# Mutating a Nanobody Against an Hpt Domain-Containing Protein

The target is an Hpt domain-containing protein from a Gemmatimonadota bacterium, shown here as a sequence that may be one domain of it: MDTDLPDLDTSALDRLQQWGGTKLLSQMVRLFLDNSPARLDQIRIGLQEGLVGDAERGAHSLKSSAANVGATVVSRLAAEMEDLAGRGDMAGMEALRAGLEAAMERVRERLESVLEQMSETD

The starting nanobody, numbered sequentially along the chain, is: QVQLVESGGSLVQPGGSLRLSCAASGRTSGILLMGWFRQAPGKEREFVAAILLSDGFINYADSAKGRFTLSRDNTKNTVYLQMNSLKPDDTAVYYCAALETSVGDKPIVYKDYWGQGTQVTVSS

Predicted complex (target, then binder):
């Protein structure tokens, strides 16, 4: 078990800022924060309805969008969720769900702080 | 692992238009973003525009908004920068760039790829 992943890899944010400045960084962070509740709902509802494919698609999207902003724990848990979905292991997916949601709330707080900090330096 | 080939740079008059293209080849499956930067003589390299390949979201620098349009073709491995209403201040070497990300058992790794640049000169 890889226990040392940060909730937020700030080097990812630095890279995005190098690419497109504060504007690109803030837009990508906002996109992630705006869309992640729907991806979590897609996973939750897919598991509730026995629709593993819908849950897998939600996990896949969350994995990618989290990676884009350096949300490394969320991305890893979503990748594990996607892998379990590919094996049809819905019980395993449900066992990860609470941890994924908690990780998402932690990184949301961090990313909202990043957005606030960028707004203050304007 | 990723090669970027730009084309389309030229000498144009103020008010003119150019279309730059950038083709990515090699192991392109991990590319997150493709876009354009530029560097004028004596200035730092600056962002122009980029597209997020998964969603099609496009971000433009303020200097490019309204005049430049970034697009991609059906294959997703080629991007275009349509530059209209060109001004002398747009004179620069334009670089295609790609940002690759990887997800796995280790921390996420980001890697930049850059083309060799294509010269755009806007002069009367």

Every structure, contact and binding effect described here was computed, not measured in a laboratory.

## Step 1: N59Q and T101R

Two mutations were made to the starting nanobody. Asn59, in the second CDR loop, rested against the target's Leu24. Thr101, in the third CDR loop, had no steady contact with the target.

There was reason to expect that N59Q with T101R made binding to the target much stronger, so the pair became the current lead. Gln59 now reached the target's Lys23 as well as Leu24. Arg101 lay against the target's Ala67 and formed a hydrogen bond with its Asn68. Elsewhere, the binder's Asp55 gained contact with the target's Leu31. Longer polar side chains probably helped by reaching more of the surface, but the pair doesn't show which mutation mattered more.

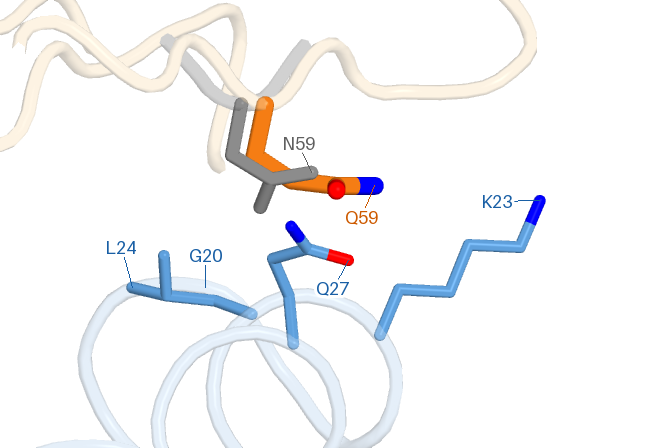
Close-up of N59Q, with the old side chain in gray, the new one in orange and the target's Gly20, Lys23, Leu24 and Gln27 in blue. The close-ups each come from a single predicted structure, whose polar contacts are dashed; the description keeps to bonds found in a majority of the models.

## Step 2: G35M and D55W

Gly35, in the first CDR loop, only just met the target's Trp19. Asp55, in the second, touched the target's Leu31.

Compared with the current lead, G35M plus D55W was predicted to reduce affinity for the target sharply, and the lead was kept. The model found no reliable placement for the mutant, so no new contacts can be described. Both replacements are much larger than the residues they replaced, and crowding is a plausible cause, though either mutation could be responsible.

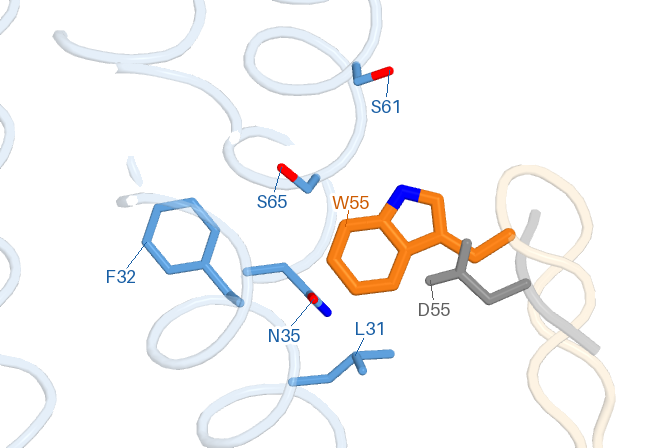
Close-up of D55W, with the target's Leu31, Phe32, Asn35, Ser61 and Ser65.

## Step 3: K111D and D112V

These neighbors sit late in the third CDR loop. Lys111 made only slight contact with the target's Arg15. Asp112 formed a salt bridge with that same arginine and a hydrogen bond with the target's Trp19.

It would seem, from the predictions, that K111D and D112V left affinity for the target far lower, and the lead did not change. Again the mutant had no dependable modelled position. Valine carries no charge and cannot replace the salt bridge, which is the likeliest reason. K111D did bring a new acid close to Arg15, but the pair as a whole still fared badly.

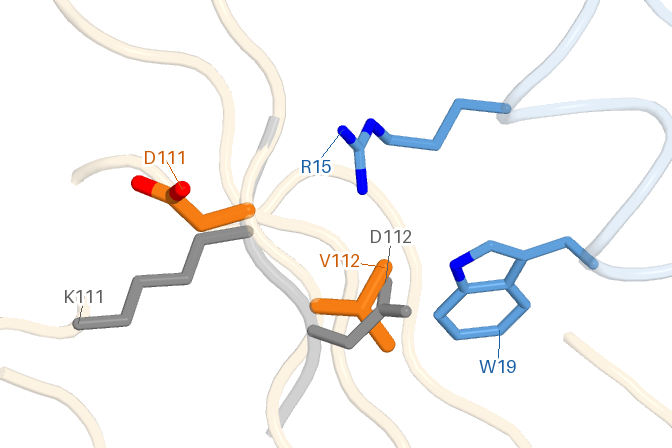
Close-up of D112V and K111D, with the target's Arg15 and Trp19.

## Step 4: D55W and D112W

Tryptophan was placed at two positions already seen: Asp55, touching the target's Leu31, and Asp112, bound to the target's Arg15 and Trp19.

If the lead had taken on D55W and D112W, its engagement with the target would likely have been severely impaired, so neither was carried forward. No trustworthy pose emerged. Tryptophan is bulky and uncharged, so it could not have kept the salt bridge to Arg15. That probably contributed, although D55W may have done harm too.

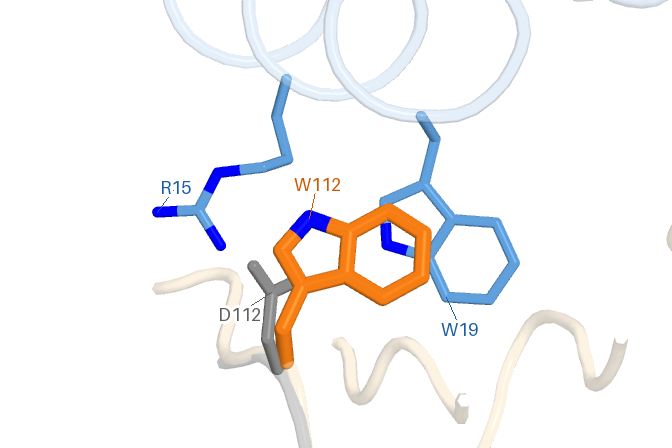
Close-up of D112W, laid onto the earlier design's pose, with the target's Arg15 and Trp19.

## Step 5: L52W and A97W

Leu52, in the second CDR loop, lay against the target's Met28. Ala97, at the start of the third, sat against the target's Trp19.

Once L52W and A97W were introduced, the nanobody became, by prediction, a far weaker binder, and the lead stood. The mutant's position could not be modelled with confidence. Tryptophan is larger than leucine and very much larger than alanine, so a lack of room is a reasonable inference, but the two effects cannot be separated.

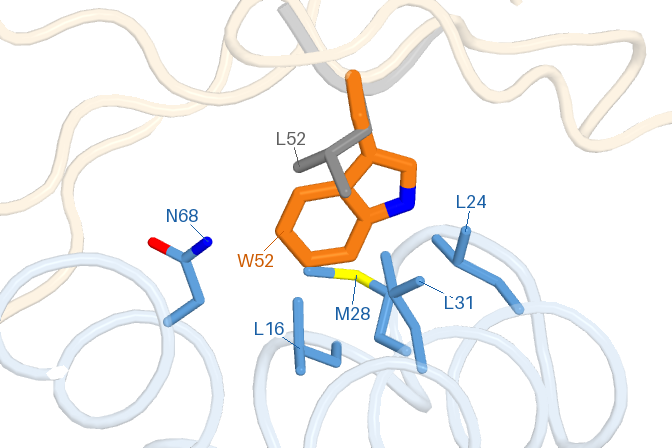
Close-up of L52W, laid onto the earlier design's pose, with the target's Leu16, Met28, Leu24, Leu31 and Asn68.

## Step 6: G35Y and Y110S

Gly35 again grazed the target's Trp19. Tyr110, in the third CDR loop, did more: its ring rested on the target's Ala12 and Arg15, and its side chain formed a hydrogen bond to the backbone of Ala67.

There was reason to expect that G35Y with Y110S made binding to the target much weaker, and the lead remained in place. No reliable pose was available. Serine has no aromatic ring to cover Ala12 and Arg15, while tyrosine at position 35 adds bulk where glycine had none. Either change could have been costly.

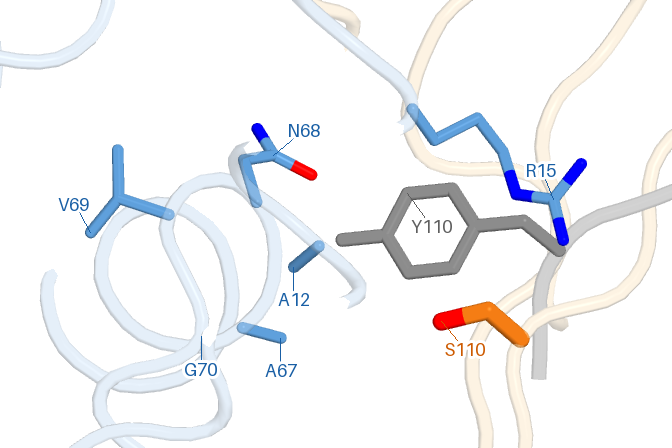
Close-up of Y110S, with the target's Ala12, Arg15, Ala67, Asn68, Val69 and Gly70.

## Step 7: Q59N and Y110L

Gln59 touched the target's Lys23 and Leu24. Tyr110 had the contacts described in the previous step.

Compared with the current lead, Q59N plus Y110L was predicted to reduce affinity for the target, and it was set aside. Asn59 now met Gly20 instead of Lys23 and Leu24. Leu110 touched Ala12 and Leu16, and its backbone formed a hydrogen bond to Arg15. However, leucine has no hydroxyl, so the side-chain hydrogen bond to Ala67 was gone. That loss and the shorter Asn59 are both plausible causes.

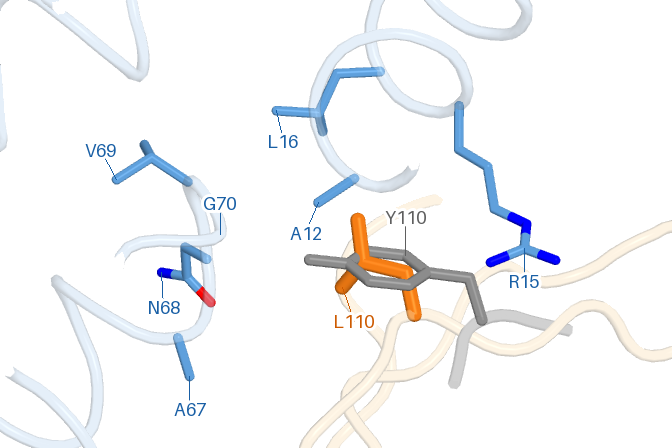
Close-up of Y110L, with the target's Ala12, Arg15, Leu16, Ala67, Asn68, Val69 and Gly70.

## Step 8: L32F and L33F

Both leucines sit in the first CDR loop. Leu32 touched the target's Met28 and Asn68, and Leu33 lay on its Trp19.

It would seem, from the predictions, that L32F and L33F left affinity for the target higher, and the pair became the current lead. Phe32 kept Asn68 but not Met28. Phe33 spread across Leu16, Trp19, Leu24 and Met28. Farther away, the binder's Lys106 gained a salt bridge with the target's Asp2, while Asp55 lost Leu31. The larger aromatic side chains may have covered more of the greasy surface, though the share owed to each is unknown.

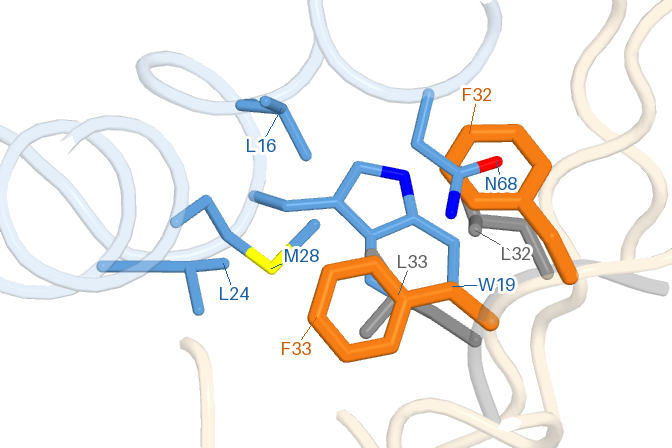
Close-up of L33F and L32F, with the target's Leu16, Trp19, Leu24, Met28 and Asn68.

## Step 9: I108L and Y110L

Ile108, in the third CDR loop, touched the target's Ala67 and Thr72. In this lead, Tyr110 rested on Ala12 and Arg15, its backbone bonded to Arg15, and its side chain formed hydrogen bonds to the backbones of Ala67 and Gly70.

If the lead had taken on I108L and Y110L, its engagement with the target would likely have been badly impaired, so it was left unchanged. Leu108 kept only Thr72. Leu110 kept Ala12, Arg15 and the backbone bond, but not the side-chain hydrogen bonds, and the salt bridge from Lys106 to Asp2 disappeared. Losing tyrosine's hydroxyl probably hurt, but I108L was not tested apart from it here.

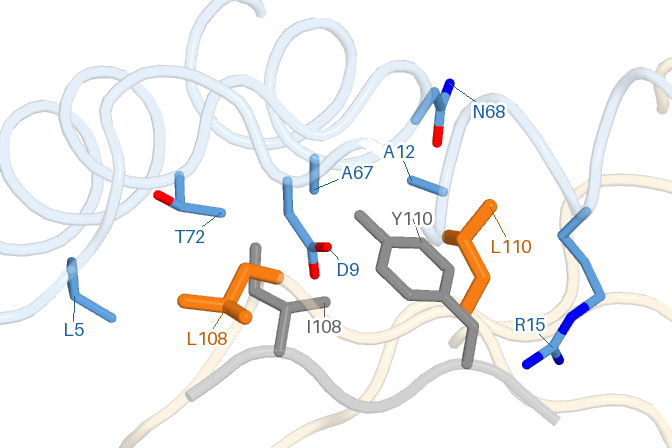
Close-up of Y110L and I108L, with the target's Leu5, Asp9, Ala12, Arg15, Ala67, Asn68 and Thr72.

## Step 10: D105R and Y110L

Asp105, in the third CDR loop, had no steady contact with the target. Tyr110 had the same contacts as in step 9.

Once D105R and Y110L were introduced, the nanobody became, by prediction, a weaker binder, and the lead was retained. Arg105 made only fleeting contact with the target's Asp2, Leu5 and Arg76, and Lys106 lost its salt bridge with Asp2. Leu110 touched Ala12, Arg15 and Leu16, again without the side-chain hydrogen bonds. Their absence is a likely factor, alongside whatever D105R contributed.

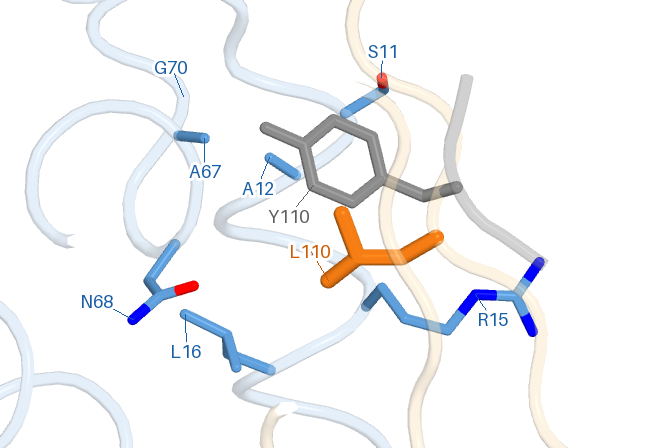
Close-up of Y110L, with the target's Ser11, Ala12, Arg15, Leu16, Ala67, Asn68 and Gly70.

## Step 11: F33L and I108L

Phe33 covered the target's Leu16, Trp19, Leu24 and Met28. Ile108 touched Ala67 and Thr72.

There was reason to expect that F33L with I108L made binding to the target stronger, and the pair became the current lead. Leu33 met only Trp19, while Leu108 kept both of its predecessor's contacts. Phe32 regained Met28, but the salt bridge between Lys106 and Asp2 was lost. On balance, the contacts do not explain the gain.

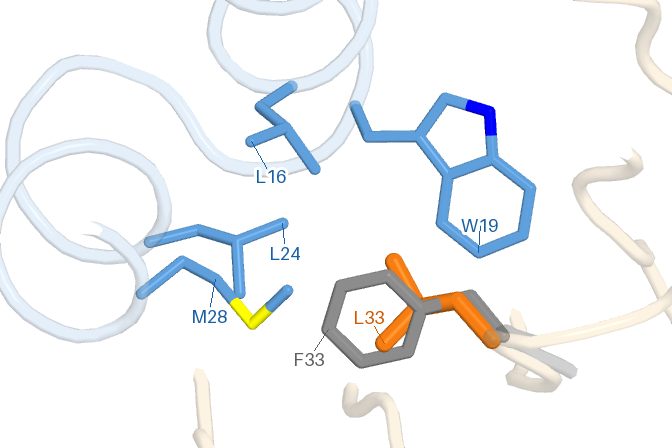
Close-up of F33L, with the target's Leu16, Trp19, Leu24 and Met28.

## Step 12: Q59N and V109I

Gln59 touched the target's Lys23 and Leu24. Val109, in the third CDR loop, had no steady contact with the target.

Compared with the current lead, Q59N plus V109I was predicted to reduce affinity for the target, and the lead held. Asn59 kept both contacts, and Ile109 gained none. The contacts therefore leave the drop unexplained.

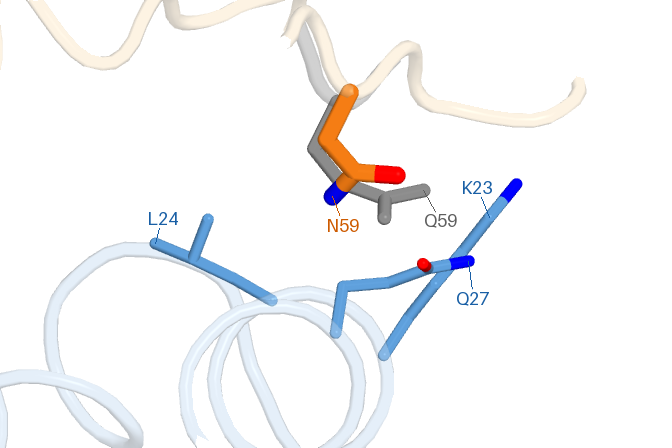
Close-up of Q59N, with the target's Lys23, Leu24 and Gln27.

## Step 13: L53A and Q59N

Leu53, in the second CDR loop, had no steady contact with the target. Gln59 still touched Lys23 and Leu24.

It would seem, from the predictions, that L53A and Q59N left affinity for the target lower, and neither was adopted. Asn59 kept Leu24 and gained a hydrogen bond with the target's Gln27, but lost Lys23. Nearby, Leu52 lost Met28. Asparagine's shorter side chain may explain the lost reach to Lys23, but L53A may also have played a part.

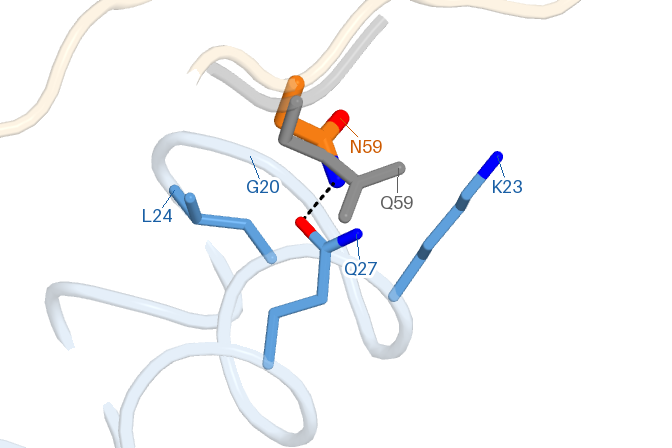
Close-up of Q59N, with the target's Gly20, Lys23, Leu24 and Gln27.

## Step 14: F32L and Q59N

Phe32 touched the target's Met28 and Asn68, and Gln59 touched Lys23 and Leu24.

If the lead had taken on F32L and Q59N, its engagement with the target would likely have been greatly impaired, so it stayed as it was. Leu32 kept Met28 but lost Asn68, while Asn59 kept both contacts. Tyr110 exchanged its backbone hydrogen bond to Arg15 for a side-chain one to the backbone of Asn68. Leucine's smaller, non-aromatic side chain may cover too little here.

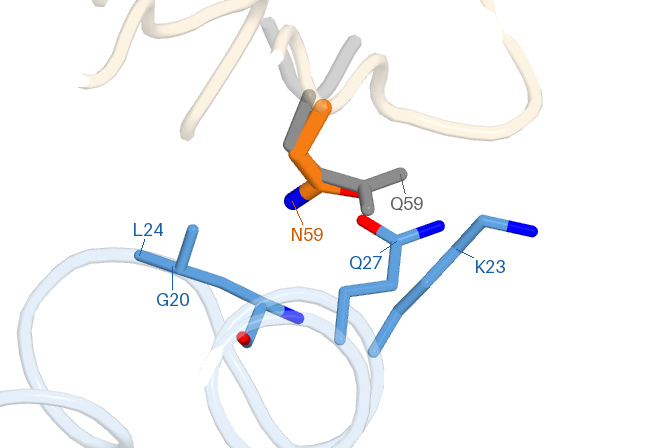
Close-up of Q59N, with the target's Gly20, Lys23, Leu24 and Gln27.

## Step 15: Q59N and Y110L

The pair from step 7 was made again, now on a lead carrying Phe32 and Leu108. Gln59 touched Lys23 and Leu24. Tyr110 rested on Ala12 and Arg15, with its backbone bonded to Arg15 and its side chain to the backbone of Ala67.

Once Q59N and Y110L were introduced, the nanobody became, by prediction, a weaker binder, and the lead was not replaced. Asn59 kept only Leu24. Leu110 touched Arg15 and Leu16 and kept the backbone bond, but lost Ala12 and the side-chain hydrogen bond. As before, the missing hydroxyl is a likely contributor.

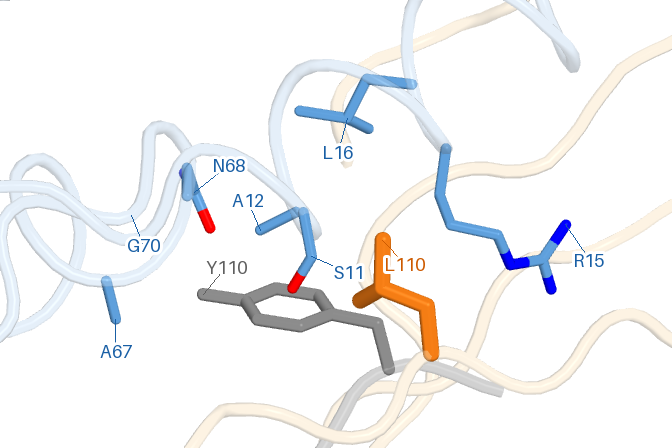
Close-up of Y110L, with the target's Ser11, Ala12, Arg15, Leu16, Ala67, Asn68 and Gly70.

## The final design

The best design was the lead from step 11, predicted to bind far more strongly than the starting nanobody. It differs by L32F, N59Q, T101R and I108L, with position 33 back to leucine. Its modelled interface is held with moderate confidence.

The final sequence is: QVQLVESGGSLVQPGGSLRLSCAASGRTSGIFLMGWFRQAPGKEREFVAAILLSDGFIQYADSAKGRFTLSRDNTKNTVYLQMNSLKPDDTAVYYCAALERSVGDKPLVYKDYWGQGTQVTVSS

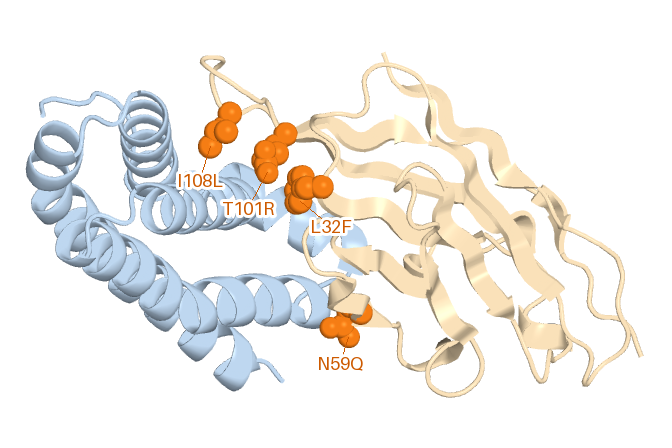
The whole final complex, with the target in pale blue, the binder in pale orange and the side chains that differ from the start as orange spheres.

## What this target wants from a binder

The predictions favor a greasy patch around the target's Trp19, bordered by polar and charged contacts. Leu33, Phe37, Phe47, Ala50, Ala97 and Leu99 of the binder surround that tryptophan. Most were never varied. Position 33 appeared in improved pairs as both phenylalanine and leucine, so either seems tolerable.

Position 112 appears to need an acid facing the target's Arg15: both uncharged replacements came in pairs that fared far worse. Position 110 favors tyrosine, which combines an aromatic surface with a side-chain hydrogen bond. Every pair replacing it with leucine or serine was predicted to be weaker.

Position 59 favors glutamine over asparagine, consistently but never in isolation. Position 32 leans toward phenylalanine, and arginine at 101 looks useful for reaching Asn68. Leucine at 108 was in one improved pair and one much weaker pair that also lost Tyr110, so its value is less certain.

The predictions advise against large side chains at position 35 and against tryptophan at 52, 55 or 97, although none of these was tested alone. More contacts did not always mean a better prediction, so contacts are best treated as clues, not as a score.